Biochemist: The target is a proteinase inhibitor from Pectobacteriaceae: MKQLIIATLLSALSGGCMASSLRLPSAAELSGQWVLSGAEQHCDIRLNTDVLDGTTWKLAGDTACLQKLLPEAPVGWRPTPDGLTLTQADGSAVAFFSRNRDRYEHKLVDGSVRTLKKKA

The starting design is an 87-residue minibinder: SELRELLEKAAILYAEGLKPGPESLRYQNKALKLAKKDPNFIDMFVEVMESAEGAPVSEEEKREIGKLYAKGTLVDFVVYFAALLLQ

Co-folded model of the target and the binder:
């Protein structure tokens, strides 16, 4: 049995860490040029700091390219706990990308992986 | 309530997959629409946090929760914390 799950819970339950547990990267920290990759394809996207709606920021990219890699082409984005979420115009999530070091990963229903990585 | 049930379903699926998958996100999206018009949503999140910590939520934490609610990201945090409790 792995003790990492218990250690993760204890870290999240530390009273002194609660304020930091609610903190997300700002839109400015994550904004910029990104690449969405998968199935040997790459789509350039821009995560903008222009507000799309009160919960999300604007995403720019080639709709046809994005539609090849995701179930729907997102038009927005927001930072979320442990990751990054690409959204529809109404804030509904299209895909959640879990943070893994310097890349964000999303597993589709069929098990294939999509990767989001910020351009240096 | 319907909001609470949706959030619990999303959290259970999150915990089973260790991350939000398509089914978890579907419930989470429905919850988002309800949460935007639910005046008791902040109190529900405080209840979840107090259960996780076993201690009262501080005034600083309540201010941060209010900011998350205003930005519409509080649903993401409720599902995240509830999923951690289930793991």
């Amino acid at each position: 049995m792995k003790q990492l799950i218990i250690a993760t819970l204890l870290s999240a339950l530390s009273g002194g860490c609660m304020a930091s547990s609610l903190r997300l990267p700002s839109a400015a920290e994550l904004s910029g040029q990104w690449v969405l990759s998968g199935a040997e394809q790459h789509c350039d996207i821009r995560l903008n700091t222009d507000v799309l709606d009160g919960t999300t920021w604007k995403l720019a990219g080639d709709t046809a390219c994005l539609q090849k890699l995701l179930p729907e082409a997102p038009v927005g984005w927001r930072p979320t706990p442990d990751g990054l979420t690409l959204t529809q115009a109404d804030g509904s999530a299209v895909a959640f990308f879990s943070r893994n070091r310097d890349r964000y990963e999303h597993k589709l229903v069929d098990g294939s992986v999509r990767t989001l990585k910020k351009k240096a | 309530s319907e909001l609470r049930e949706l959030l619990e379903k999303a959290a259970i699926l999150y915990a089973e997959g260790l991350k939000p998958g398509p089914e978890s996100l579907r419930y989470q999206n429905k919850a988002l629409k309800l949460a935007k018009k639910d005046p008791n949503f902040i109190d529900m999140f405080v209840e979840v946090m107090e259960s996780a910590e076993g201690a009262p939520v501080s005034e600083e934490e309540k201010r941060e929760i209010g900011k998350l609610y205003a930005k519409g990201t509080l649903v993401d945090f409720v599902v995240y914390f509830a999923a951690l409790l289930l793991q």

How does it sit?

Structural biologist: Every structure and binding outcome here is computed rather than measured. The binder's Pro20 and helix 2 lie against target residues 92–96 and Val109. Helix 5 meets the target's Arg78–Asp82 stretch and, with helices 3 and 4, the region around target Leu22. Residues are the binder's unless I assign them to the target.

Biochemist: What do Pro20Gly and Val78Tyr do?

Structural biologist: Predicted binding is far stronger, and this candidate becomes the baseline. Loop residue Pro20 rests on target Phe96, which glycine only grazes, while position 78 has no steady contact either way. The pose shifts, bringing Lys19 onto target Phe96 and letting Tyr14 hydrogen-bond to target Asp82. A more flexible loop may allow this, but neither change is isolated.

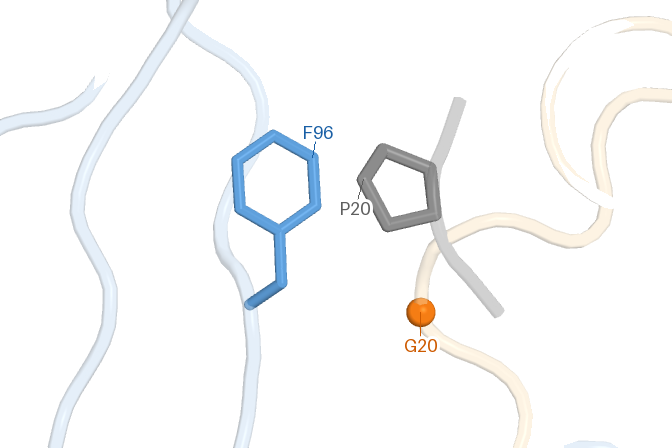
Pro20Gly beside target Phe96, with the old side chain gray, the new residue orange and the target blue. Dashes in these pictures mark polar contacts in a single prediction; the text goes by what most predictions agree on, which may be fewer bonds.

Biochemist: How about Lys33His with Phe77Lys?

Structural biologist: That comes out behind in the prediction. Position 33 hardly reaches the target in either form. In helix 5, Phe77 nestles against target Leu22, Leu24 and Pro81. Lysine keeps only target Leu24 and brings positive charge near target Arg78, probably a poor match, and the pose moves.

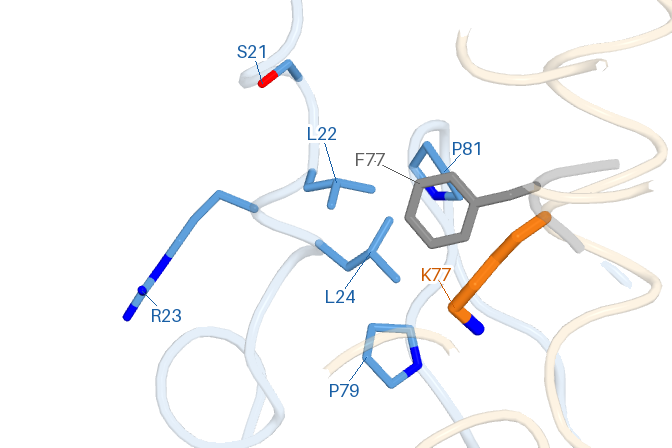
Phe77Lys among target Leu22, Leu24 and Pro81.

Biochemist: And Glu53Thr with Thr73Ser?

Structural biologist: Predicted binding is about the same, so the baseline stays. Position 53 in helix 3 loses its hydrogen bond to target Ser21, while position 73 in helix 5 trades packing on target Thr55 for a hydrogen bond. The effects may cancel, or both may be small.

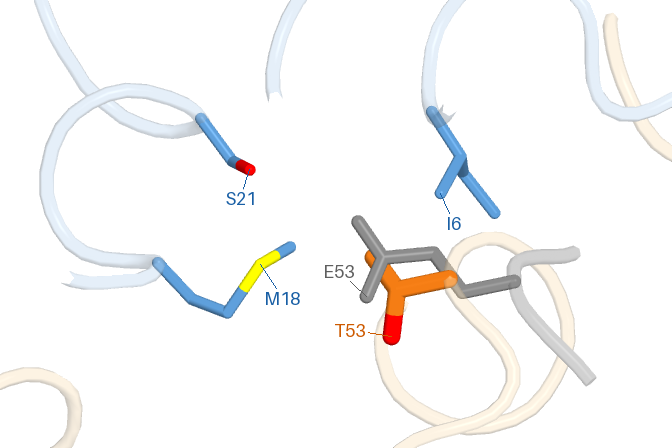
Glu53Thr with target Ile6, Met18 and Ser21.

Biochemist: What happens with Asp76Tyr?

Structural biologist: It falls far behind in the prediction. Asp76, in helix 5, forms a salt bridge with target Arg78 and touches target Thr80. Tyrosine hydrogen-bonds to that arginine and lies against it, but a bulky neutral ring apparently cannot replace the compact negative charge.

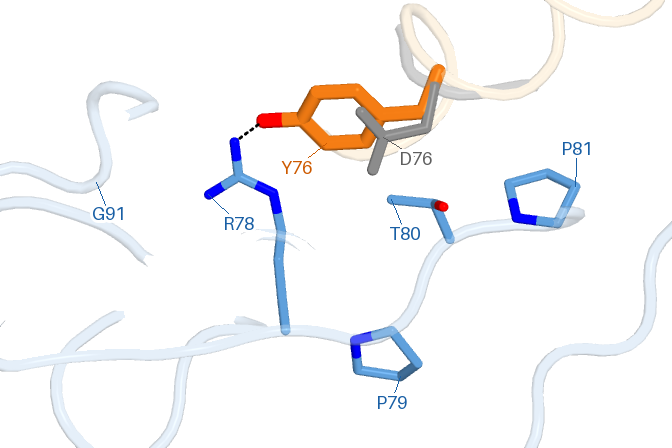
Asp76Tyr beside target Arg78 and Thr80.

Biochemist: Asn29Glu together with Met49Phe?

Structural biologist: Predicted binding is much weaker. From helix 2, Asn29 fits against target Ser92 and Ala93 and hydrogen-bonds to the latter's backbone. Glutamate gives that up and puts negative charge near target Asp90. Position 49 touches target Leu22 either way, so I suspect position 29, without being able to separate the two.

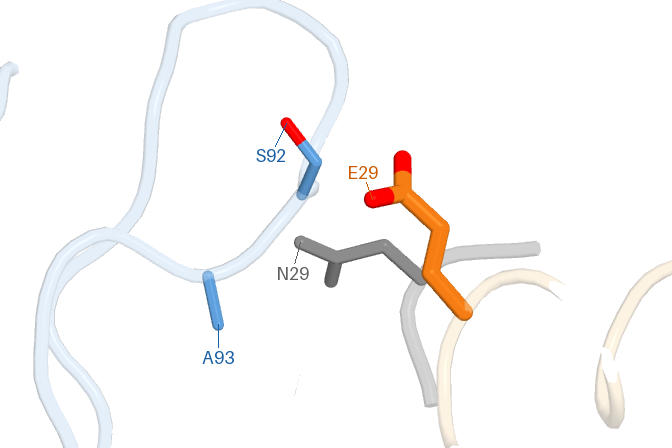
Asn29Glu beside target Ser92 and Ala93.

Biochemist: What about Gly20Asp with Asn29His?

Structural biologist: This candidate lands far behind in the prediction. It has no reliable pose, so its contacts cannot explain why. Losing the glycine's flexibility or the asparagine's hydrogen bond could each matter.

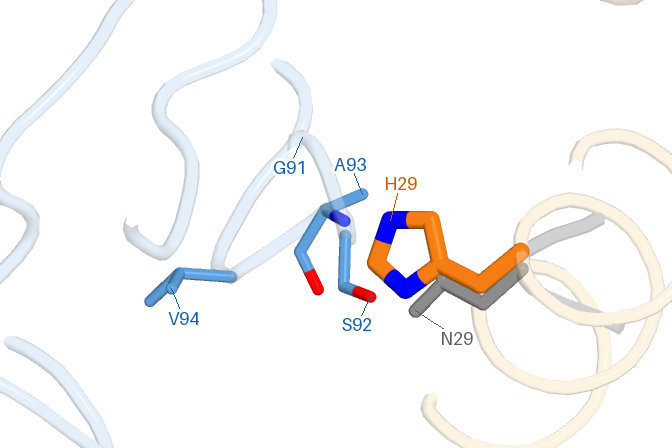
Asn29His laid onto the baseline's pose, near target Ser92 and Ala93.

Biochemist: And Leu32Lys by itself?

Structural biologist: Predicted binding is weaker. Leu32, in helix 2, only brushes target Arg78 and Gly91, but lysine places a positive charge near that arginine. Repulsion is the likely cost, so even a marginal position can matter.

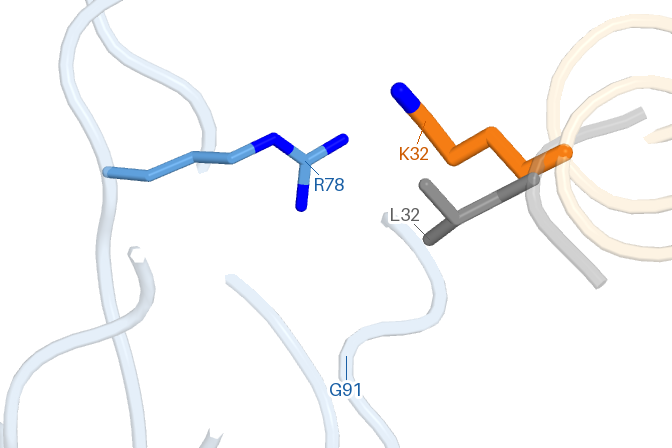
Leu32Lys near target Arg78 and Gly91.

Biochemist: How do Glu60Asp and Phe77Asp fare?

Structural biologist: They come out far behind in the prediction, with no dependable placement. In the baseline, Glu60 in helix 4 just skims target Cys17, whereas Phe77 covers a hydrophobic patch. Replacing that ring with a small charged group seems the likelier cause.

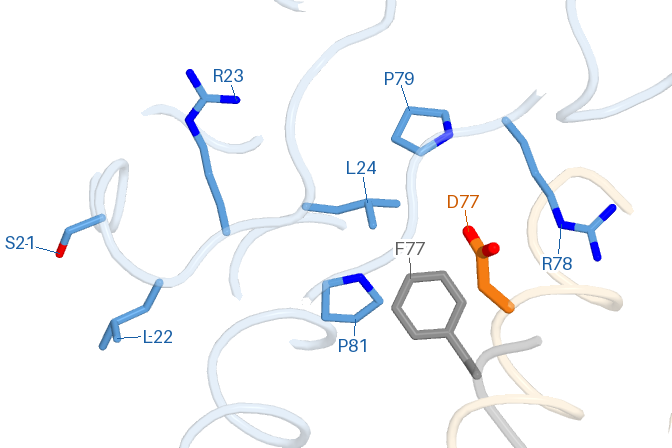
Phe77Asp with target Leu22, Leu24 and Pro81.

Biochemist: What of Glu60Leu with Asp76Tyr?

Structural biologist: Predicted binding is again much weaker. Leu60 finds no lasting partner, Tyr76 replaces the salt bridge to target Arg78 with a hydrogen bond and packing, and Asn29 loses its hold on target Ala93. Given its effect alone, Asp76Tyr could account for this.

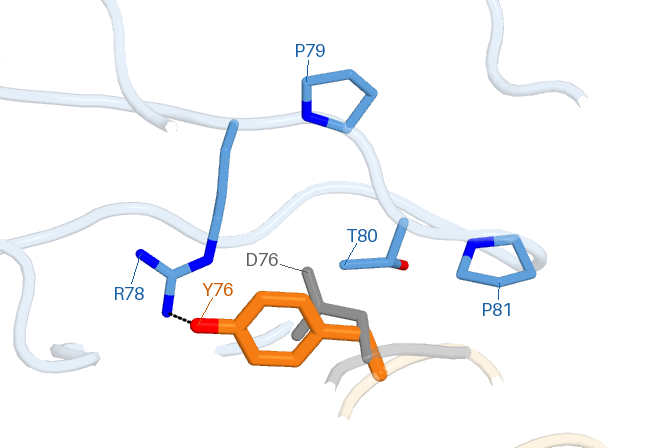
Asp76Tyr with target Arg78, Thr80 and Pro81.

Biochemist: Asn29Leu and Glu61Ala?

Structural biologist: The prediction puts them far behind. Leucine is about asparagine's size, but its side chain cannot hydrogen-bond, and it scarcely meets target Ser92. In helix 4, position 61 loses its packing on target Ala19, and the binder shifts. Either loss could contribute.

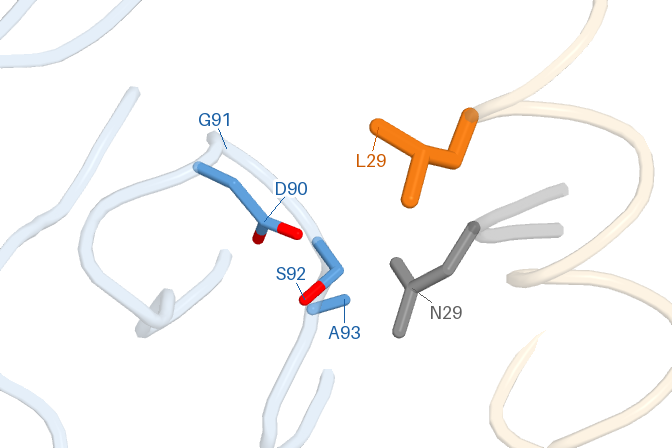
Asn29Leu near target Ser92 and Ala93.

Biochemist: What do Asn29Trp and Lys71Ser give?

Structural biologist: Far weaker predicted binding, and no trustworthy pose. Lys71, in helix 5, packs against target Thr55 and hydrogen-bonds to it through its own backbone, bonds serine could in principle keep. Tryptophan may be too large for the asparagine's place, but that is inference.

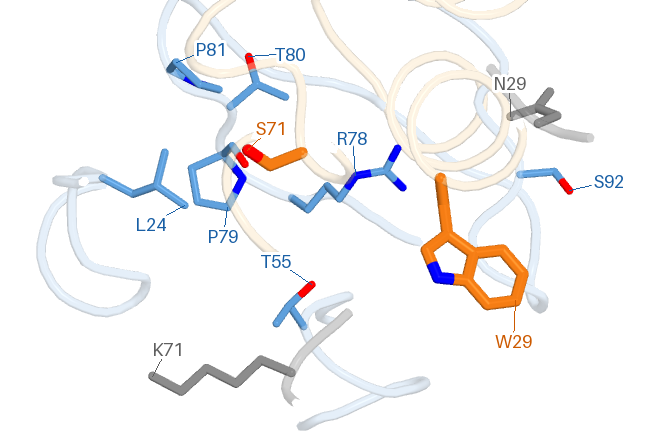
Asn29Trp and Lys71Ser laid onto the baseline's pose, with target Thr55, Arg78 and Ser92.

Biochemist: And Asn29Ile with Glu60Met?

Structural biologist: That also trails far behind in the prediction, and its pose is too uncertain to read. Isoleucine lacks the amide that bonds to target Ala93, a plausible cause, though the methionine cannot be cleared.

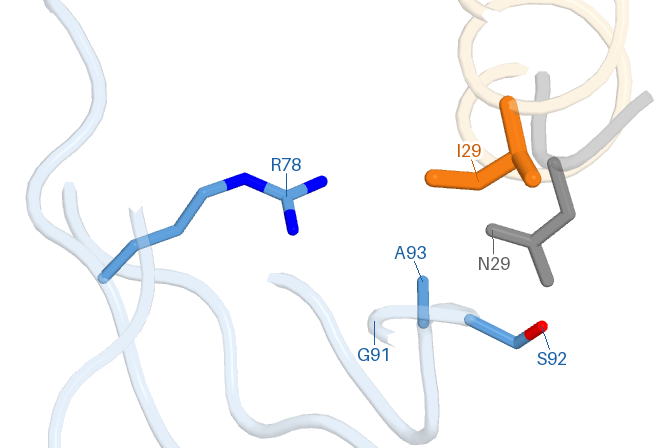
Asn29Ile with target Gly91, Ser92 and Ala93.

Biochemist: How does Phe77Tyr compare?

Structural biologist: Predicted binding is weaker. Tyrosine retains the packing on target Leu22, Leu24 and Pro81 and adds a hydrogen bond to the backbone of target Leu22, while Glu64 loses touch with target Met18. These contacts don't clearly explain the result; perhaps stripping water from the hydroxyl costs more than the bond returns.

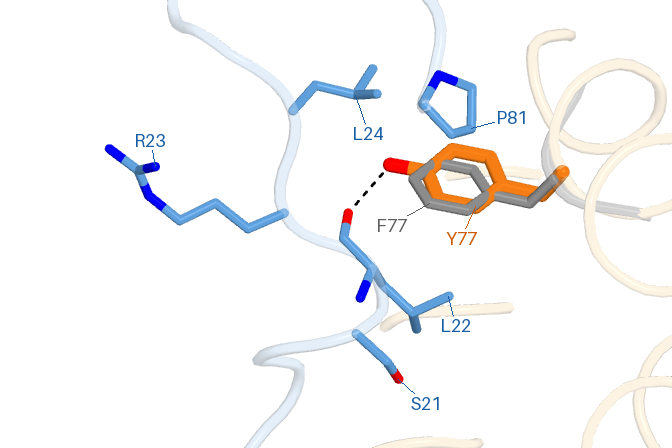
Phe77Tyr among target Leu22, Leu24 and Pro81.

Biochemist: What about Lys19His?

Structural biologist: It comes out ahead in the prediction and joins the baseline. This loop position stays against target Phe96 but gives up a salt bridge with target Asp82. Histidine's ring may suit the aromatic neighbour better, although the contacts alone don't account for the gain.

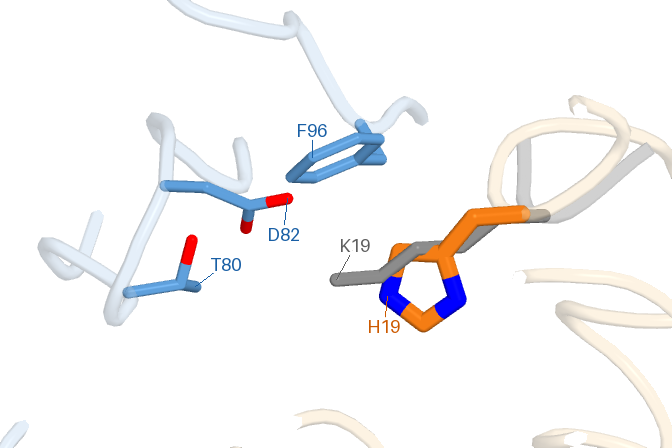
Lys19His near target Asp82 and Phe96.

Biochemist: Asn29Ala with Phe81Tyr?

Structural biologist: Predicted binding is much weaker. Alanine, short and nonpolar, keeps none of the asparagine's contacts. In helix 5, position 81 exchanges packing on target Ser21 and Leu22 for a hydrogen bond to that serine's backbone. Both changes may hurt.

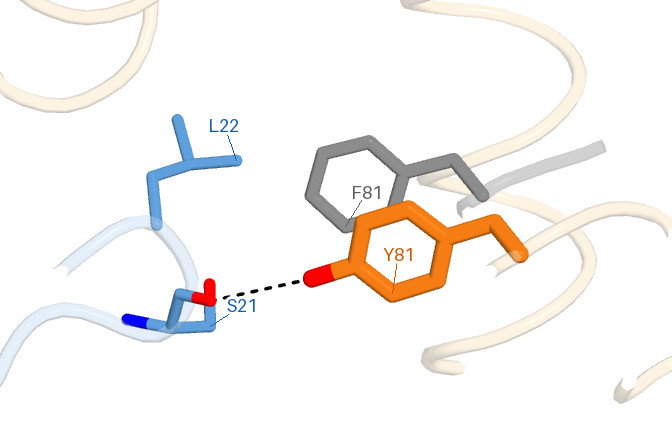
Phe81Tyr beside target Ser21 and Leu22.

Biochemist: And Tyr14Lys with Met49Ile?

Structural biologist: Predicted binding is stronger, and both enter the baseline. In helix 1, Lys14 makes a salt bridge with target Asp82, where tyrosine offers a hydrogen bond and packing. In helix 3, position 49 moves from target Leu22 to target Ile5. The pose shifts, with Phe45 and Glu53 also settling on the target's N-terminal helix. Charge pairing, the new packing or both could be responsible.

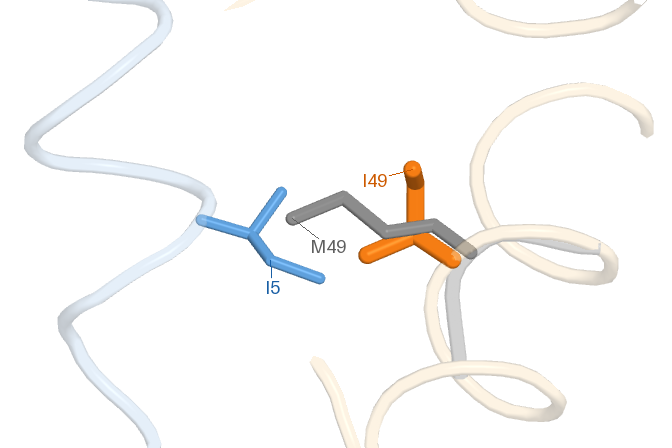
Met49Ile beside target Ile5, with the old binder laid onto the new pose.

Biochemist: What does Asn29Asp do?

Structural biologist: It comes out behind in the prediction. Aspartate keeps the contact with target Ser92 and the backbone hydrogen bond to target Ala93, but no longer packs against that alanine, and Lys36 loses its bond to the backbone of target Asp90. A neutral amide seems to suit this spot better than a similarly shaped acid.

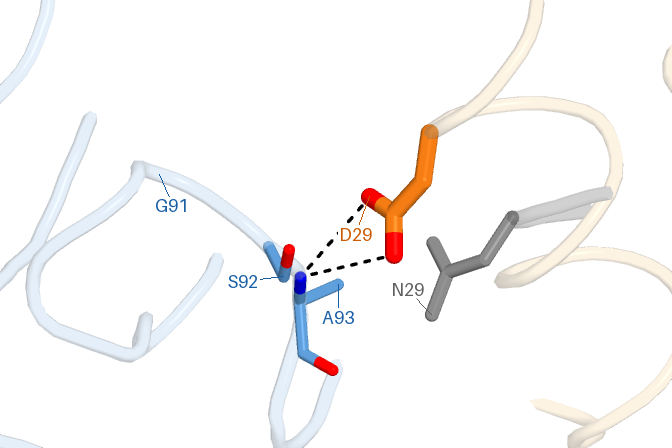
Asn29Asp beside target Gly91, Ser92 and Ala93.

Biochemist: Which design is best overall?

Structural biologist: The one carrying Tyr14Lys, Lys19His, Pro20Gly, Met49Ile and Val78Tyr, far ahead of the start in the prediction and with a confidently modelled interface: SELRELLEKAAILKAEGLHGGPESLRYQNKALKLAKKDPNFIDMFVEVIESAEGAPVSEEEKREIGKLYAKGTLVDFYVYFAALLLQ

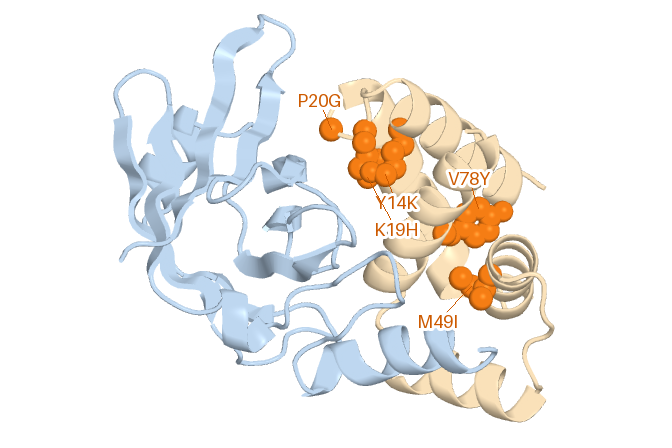
The final complex, target pale blue and binder pale orange, with side chains that differ from the start as orange spheres.

Biochemist: So what does this target want from a binder?

Structural biologist: The predictions favor aspartate at 76 to pair with target Arg78, asparagine at 29 to bond to the backbone of target Ala93, and phenylalanine at 77 against target Leu9, Leu24 and Pro81. Each beats a replacement made alone, as does histidine at 19 on target Phe96. With support only from paired changes, they also favor glycine at 20, lysine at 14 opposite target Asp82, and isoleucine at 49 against target Ile5. They disfavor positive charge near target Arg78, an acid at 29, and added polarity at 77, even when it brings an extra hydrogen bond. Bulky or nonpolar residues at 29 look poor too, though those appear only alongside other changes.